# A nanobody against a heavy-metal-associated domain

The target is a heavy-metal-associated domain-containing protein from Anaerotruncus.

Target sequence: MSRESAYFIVRNLDGKHDLKELKQKLDTLRGVSSVSVNTQNHLVSVDYDSSGVTYDRIEHRLNRLGYEIAADASNIQTQ

Starting nanobody, numbered sequentially along the chain: QVQLVESGGGLVQPGGRLRLSCAASGFTSPIGAAQWYRQSPGTERELVAAIGLGRDKSDYGDSVKGRFTISRDNAKTTVYLEMNSLKPEDTATYYCSAFSQRQFYWGRGTQVTVSS

In silico complex, binder last:
Amino acid sequence: MSRESAYFIVRNLDGKHDLKELKQKLDTLRGVSSVSVNTQNHLVSVDYDSSGVTYDRIEHRLNRLGYEIAADASNIQTQ
Amino acid sequence: QVQLVESGGGLVQPGGRLRLSCAASGFTSPIGAAQWYRQSPGTERELVAAIGLGRDKSDYGDSVKGRFTISRDNAKTTVYLEMNSLKPEDTATYYCSAFSQRQFYWGRGTQVTVSS
């Protein structure tokens, strides 16, 4: 019902960060249904239920894990 | 059809400057983010700069921070890369990329060569 997708261009998706931990930590947020990482395009994609978790909480979790969001590519849906 | 066309590359001496442009056309949905990548033969493609077109937040790879600036025009149809204090290490093919409607689009690239 409130399914949304958040997209982040993340500068430091190199081998210095544990990508398994990233997926695990985002997946523990209630309302997150999937997390995908494309290291070639520096993209973190999060599908979530906006009634269960907010975009800001997802963004904050990325920041707390030490990721540097270079660009917020979310909210590109125009209906 | 969606197109990204880079321009502004060329040969320049060390310490010089160049301005790259990336003209976007044919998009039916707003571009959410745009990026510049570069690649030299035998190396992996490197993220140089990215800009979020909704909030105008930008960031840079460590090797170019302070020397390069990403920006866009008011219509959000052209993305720029201002390149100052160029070094031989900046020699590469520079690619424009845009993220729209859950997918990435790429230009064909423009060559930048920094040599004395």
């Amino acid at each position: 019902m409130s399914r949304e997708s958040a997209y982040f261009i993340v500068r430091n998706l190199d081998g210095k960060h544990d990508l398994k931990e990233l997926k695990q930590k985002l997946d523990t947020l209630r309302g997150v249904s999937s997390v995908s990482v494309n290291t070639q395009n520096h993209l973190v994609s999060v599908d979530y239920d906006s009634s269960g978790v907010t975009y800001d909480r997802i963004e904050h979790r990325l920041n707390r894990l030490g990721y540097e969001i270079a660009a917020d590519a979310s909210n590109i849906q125009t209906q | 059809q969606v197109q990204l066309v880079e321009s502004g590359g060329g040969l320049v001496q060390p310490g010089g400057r160049l301005r790259l442009s990336c003209a976007a056309s044919g998009f039916t949905s707003p571009i959410g983010a745009a990026q510049w990548y570069r690649q030299s033969p035998g190396t992996e493609r490197e993220l140089v700069a990215a800009i979020g077109l909704g909030r105008d937040k930008s960031d840079y790879g460590d090797s170019v921070k302070g020397r390069f600036t990403i920006s866009r025009d008011n219509a959000k149809t052209t993305v720029y890369l201002e390149m100052n204090s160029l070094k031989p290490e900046d020699t590469a093919t520079y690619y424009c990329s845009a993220f729209s409607q859950r997918q990435f689009y790429w230009g064909r690239g423009t060559q930048v060569t920094v040599s004395s």

None of these binders has been made or assayed, and all structures and effects on binding are computed predictions.

## CDR1 and the target loop around N75

The first mutant carries P30W in CDR1, where the proline has no lasting contact with the target. It is predicted to bind more weakly than the starting design, its parent, and is set aside. W30 does lie against target N75, so the contacts do not explain the decline. Replacing a conformationally restricted proline may cost more here than the contact returns.

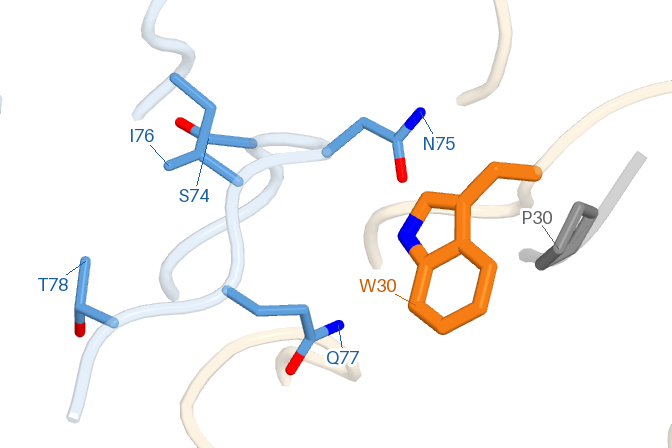
Binder substitution P30W is shown near target S74 to T78, with the old side chain gray, the new one orange and target residues blue. Here and below, any dashes link polar atoms that lie close in one sampled model; only those that persist from model to model count as bonds in the text.

G32F replaces a nearby glycine that only grazes target D72 and A73. This substitution is predicted to weaken binding and is dropped. The new ring rests on target A73 and N75, but glycine allows close approaches and backbone angles that other residues do not, and the loop may depend on that freedom.

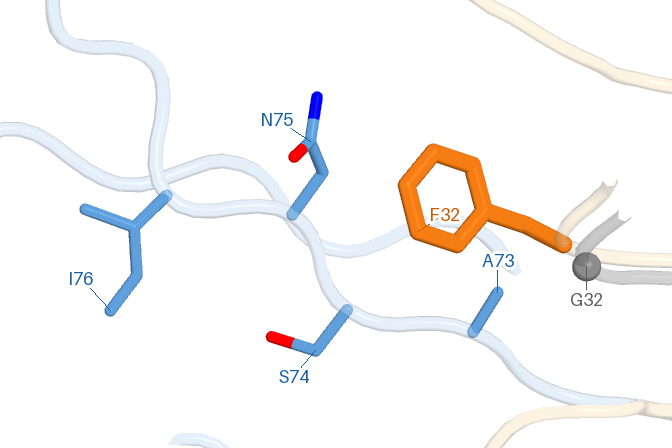
Binder substitution G32F is shown with target A73, S74, N75 and I76.

## CDR3 and the target's strands

G52D/F104V alters a CDR2 glycine lightly touching target A71 and D72, and a CDR3 phenylalanine seated against target I9, N41 and L43. The pair scores below the parent and is not kept. D52 meets target A71, while V104 loses I9 and only brushes N41 and L43. Binder W106 now contacts target N41, but hydrogen bonds from binder Y37 to target H42 and from binder K57 to the target I69 backbone disappear. Either poorer nonpolar coverage or an acid placed near target D72 could be responsible.

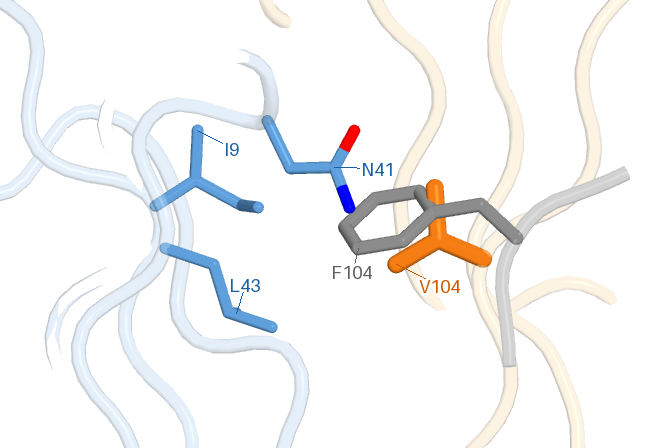
Binder substitution F104V is shown with target I9, N41 and L43.

F99P removes another CDR3 ring, which lies against target Y7, L43 and A73. It is predicted to be severely damaging and is discarded. No reliable binding arrangement emerges, so new contacts cannot be assigned. Proline probably leaves this largely nonpolar patch uncovered, and it may also distort the loop.

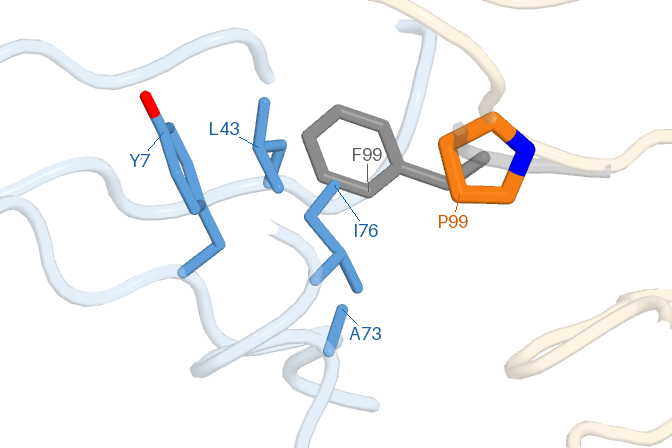
Binder substitution F99P is laid onto the parent's pose beside target Y7, L43, A73 and I76.

In S100A/R102K, also in CDR3, the original serine has no persistent partner, while the arginine lies against target Y7 and hydrogen-bonds to it. The pair is predicted to be tolerated, with essentially no change in binding, and the parent stays. A100 makes no regular contact either, and K102 only skims target Y7. The arginine's interaction with that ring appears dispensable, at least with a positive charge retained and alanine at 100.

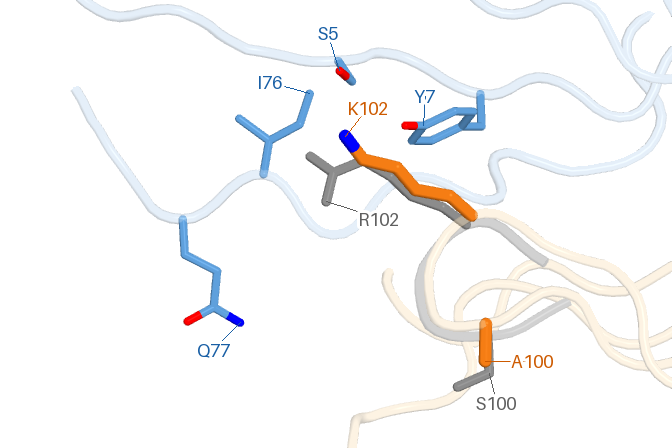
Binder substitutions R102K and S100A are shown with target S5, Y7, I76 and Q77.

F99E puts a carboxylate in place of the ring covering target Y7, L43 and A73. The mutant is predicted to bind far more weakly and is abandoned. Again the complex cannot be modelled with confidence. Burying a charge here would be costly, and the similar result with proline suggests that the common problem is loss of the large hydrophobic side chain.

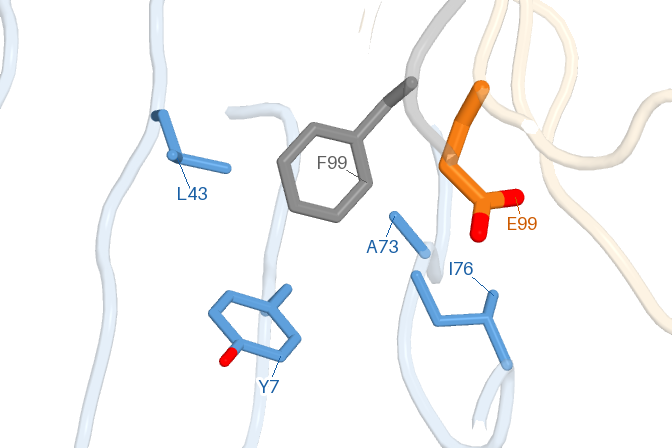
Binder substitution F99E is laid onto the parent's pose beside target Y7, L43, A73 and I76.

## CDR2 beside target D72

L53W enlarges a CDR2 residue that does not consistently reach the target. It is predicted to strengthen binding, and this mutant becomes the parent. W53 itself makes only glancing contact with target D72 and N75, but its neighbor G54 gains a backbone-to-backbone hydrogen bond with D72. The benefit may therefore come from how the tryptophan positions the loop.

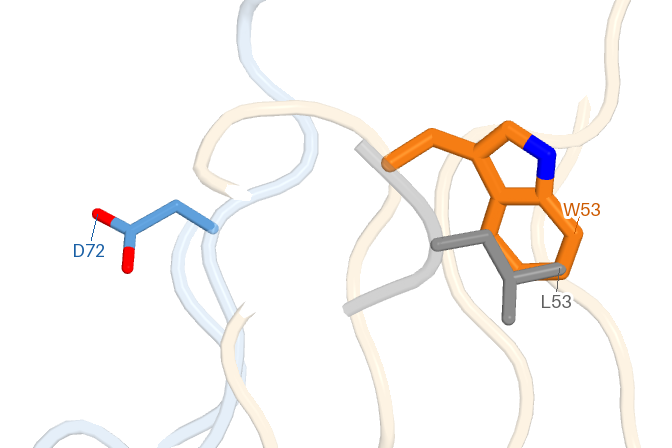
Binder substitution L53W is shown with target D72.

P30W/G52S, made on this new parent, replaces the unengaged CDR1 proline and the glycine that skirts target A71 and D72. The combination is predicted to be advantageous, and both substitutions are carried forward. W30 lies against target N75 and hydrogen-bonds to it, while S52 nestles against target D72 and bonds to its backbone. Binder R55 forms a salt bridge with D72 but leaves target Y55 and D56. Binder K57 gains contact with target I69, and the backbone bond from binder G54 is lost.

A small hydroxyl side chain plausibly suits the close approach to the target backbone. Still, neither substitution is isolated on this parent. Since P30W alone is unfavorable in the starting design, serine may supply the gain, or W30 may help only alongside the altered CDR2.

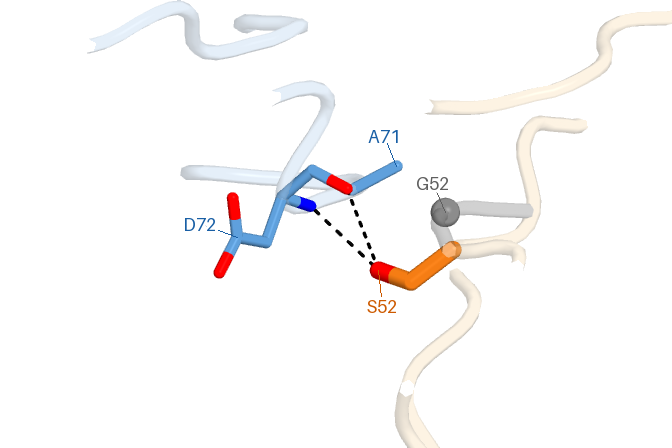
Binder substitution G52S is shown with target A71 and D72.

## The surface around target I9 and N41

F104N exchanges the ring on target I9, N41 and L43 for a small polar amide. It is predicted to destabilize the complex greatly and is not retained. N104 keeps contact only with target N41. Binder W106 gains a hydrogen bond to that residue, but binder Y37 loses its bond to target H42, and binder K57 lets go of target I69. As with valine, a smaller side chain apparently cannot cover I9 and L43, and the disturbance spreads across the interface.

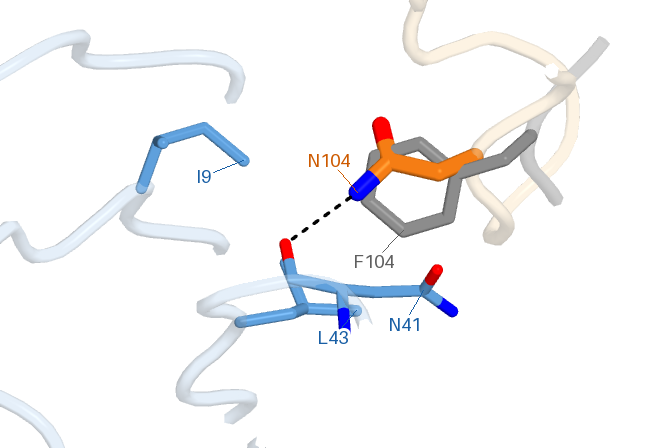
Binder substitution F104N is shown with target I9, N41 and L43.

G32Y/A50R changes the CDR1 glycine at the edge of target D72 and A73, along with a CDR2 alanine resting on target A70. The mutant scores far below the parent and goes no further. Its placement on the target is too uncertain to read contacts from. Both substitutions put bulk where there was little, and arginine adds a charge near nonpolar surface, but their effects cannot be separated.

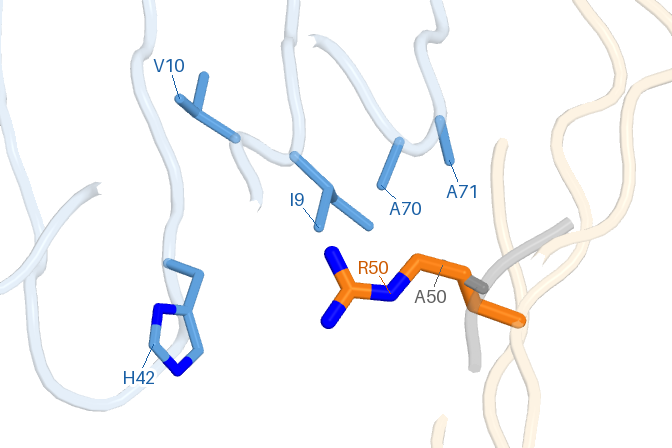
Binder substitution A50R is shown with target I9, V10, H42, A70 and A71.

## CDR1 and CDR2 along target D72 to N75

G32N gives the same glycine, with its faint contacts to target D72 and A73, a moderately sized polar side chain. Binding is predicted to weaken sharply, and the glycine stays. N32 touches target A73 and hydrogen-bonds to N75. However, binder W30 no longer lies against N75, binder R55 loses its close fit against target D72, and the bond from binder Y37 to target H42 breaks. The new hydrogen bond seems to come at the expense of the surrounding fit.

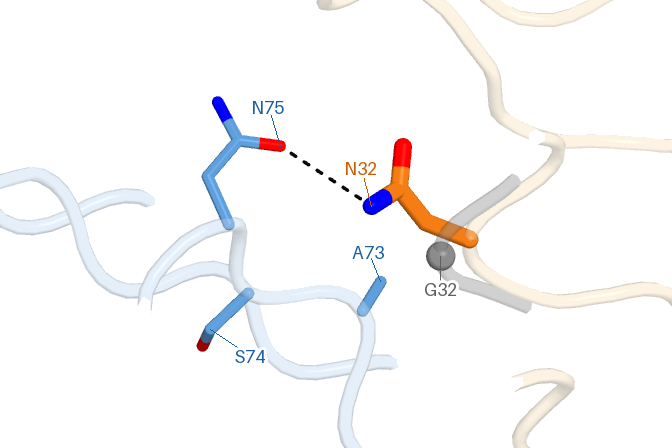
Binder substitution G32N is shown with target A73, S74 and N75.

G54K replaces a CDR2 glycine that has no regular target partner in the current parent. This mutant is predicted to bind more tightly and takes over as parent. K54 hydrogen-bonds to target N75, and binder W30 gains contact with target Y7. This position seems to have room for a long, flexible side chain, which can reach a polar partner without displacing its neighbors.

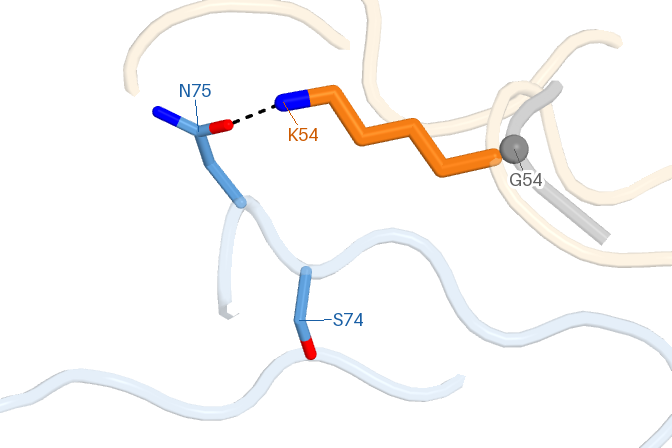
Binder substitution G54K is shown with target S74 and N75.

G32P constrains the CDR1 glycine, which now brushes target D72, A73 and S74. The substitution is predicted to be highly damaging and is dropped. P32 sits against target A73 and S74, but binder W30 leaves target Y7, binder A50 shifts from target I9 to A70, and binder Y37 loses its bond to target H42. Aromatic, polar and cyclic replacements all fare poorly at 32, suggesting a need for glycine's small size or backbone freedom.

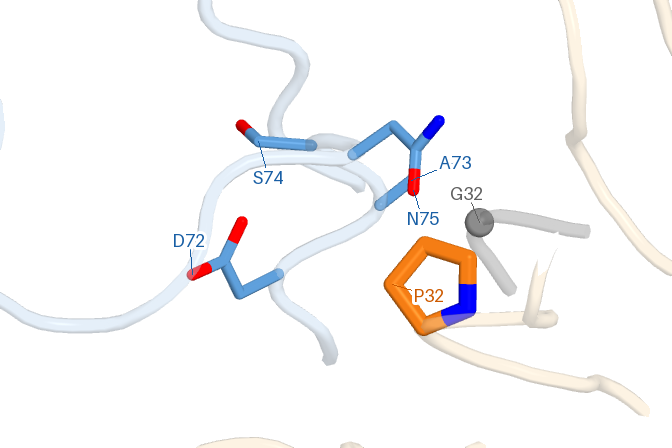
Binder substitution G32P is shown with target D72, A73, S74 and N75.

S52T adds a methyl group to the serine that fits against target D72 and bonds to its backbone. The mutant is predicted to bind much more weakly, so serine is retained. T52 preserves the serine's interactions, yet the changes seen with G32P recur: binder W30 leaves target Y7, binder A50 moves from target I9 to A70, and the bond between binder Y37 and target H42 is lost. The site may be so tight that a branched side chain shifts the whole nanobody.

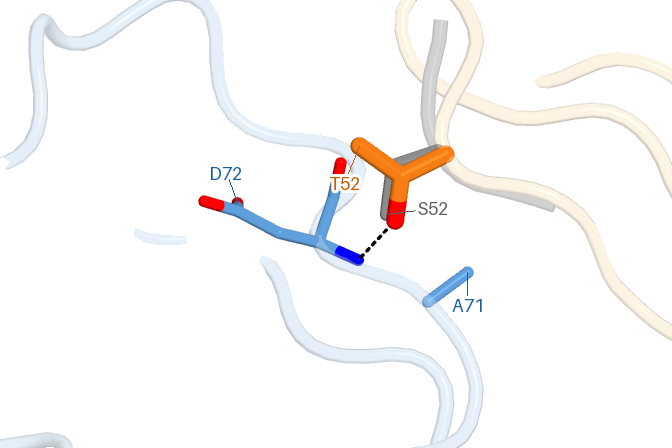
Binder substitution S52T is shown with target A71 and D72.

## The nonpolar patches at target I9 and L43

A50I/K57I replaces two CDR2 residues: the alanine now resting on target I9, and the lysine that lies along target I69 and hydrogen-bonds to its backbone. The pair scores far below the parent and is set aside. I50 contacts target I9, A70 and A71, whereas I57, whose side chain cannot hydrogen-bond, only grazes I69, A70 and A71. Binder Y37 loses its hold on both target H42 and the N41 backbone. Crowding at 50, loss of the lysine's anchor, or both could account for this.

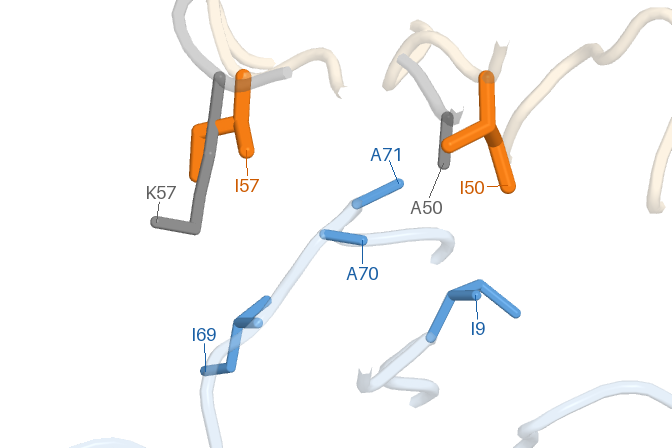
Binder substitutions A50I and K57I are shown with target I9, I69, A70 and A71.

A50I/F99R combines the same change over target I9 with replacement of the ring on target Y7, L43 and A73. It is predicted to destabilize the complex severely and is not adopted. The model gives no dependable arrangement of the two proteins. Arginine's poor match to a nonpolar patch would fit the results with proline and glutamate at 99, although I50 may also contribute.

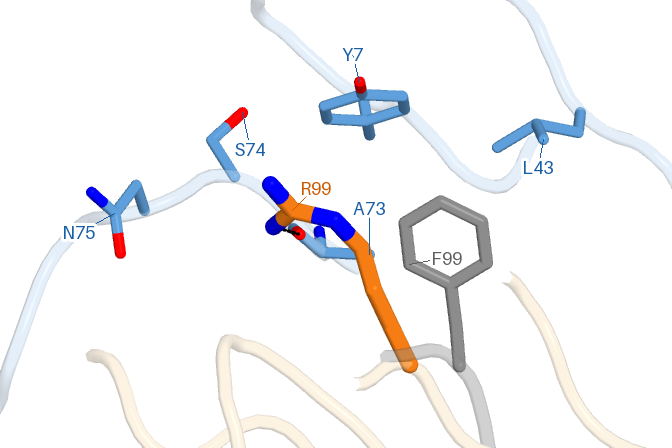
Binder substitution F99R is laid out beside target Y7, L43, A73, S74 and N75.

## The resulting interface

The best design carries P30W/G52S/L53W/G54K. It is predicted to bind far more tightly than the starting nanobody, and its interface is modelled with confidence.

Final sequence: QVQLVESGGGLVQPGGRLRLSCAASGFTSWIGAAQWYRQSPGTERELVAAISWKRDKSDYGDSVKGRFTISRDNAKTTVYLEMNSLKPEDTATYYCSAFSQRQFYWGRGTQVTVSS

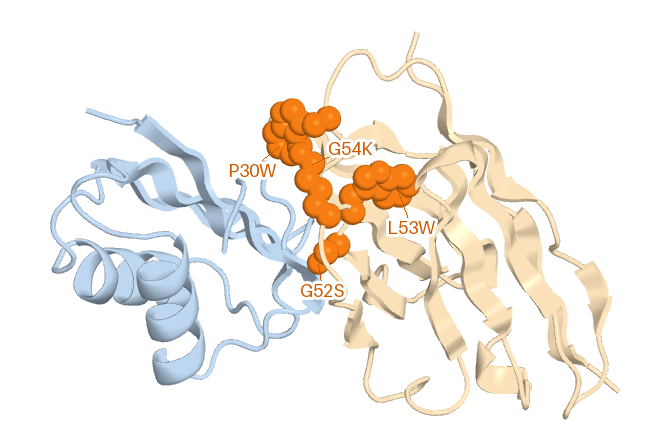
The whole final complex is shown with the target pale blue, the binder pale orange and side chains that differ from the start as orange spheres.

The predictions favor large hydrophobic side chains on the target's strands, with binder F99 covering Y7, L43 and A73, and binder F104 covering I9, N41 and L43. Polar contacts surround them. Binder Y37 bonds to target N41 and H42, binder K57 to the target I69 backbone, and binder D59 and D62 form salt bridges with target R11. Binder R55 pairs with target E59 and D72. Binder R102 reaches target S5, Y7 and D47, although lysine appears tolerated there in an earlier parent.

Along target D72 to N75, the predictions favor a small hydrogen-bonding serine at binder position 52, tryptophan at 53 and a long, polar lysine at 54. Tryptophan at 30 covers target Y7, S74 and N75, but has support only in the company of the CDR2 changes.

The predictions argue against replacing binder G32, branching at 52, and smaller or charged residues in place of either phenylalanine. Alanine remains the safer choice at 50, though larger residues there appear only in double mutants. Added contacts offer little when established ones are displaced, and loss of the bond between binder Y37 and target H42 repeatedly accompanies weaker predicted binding.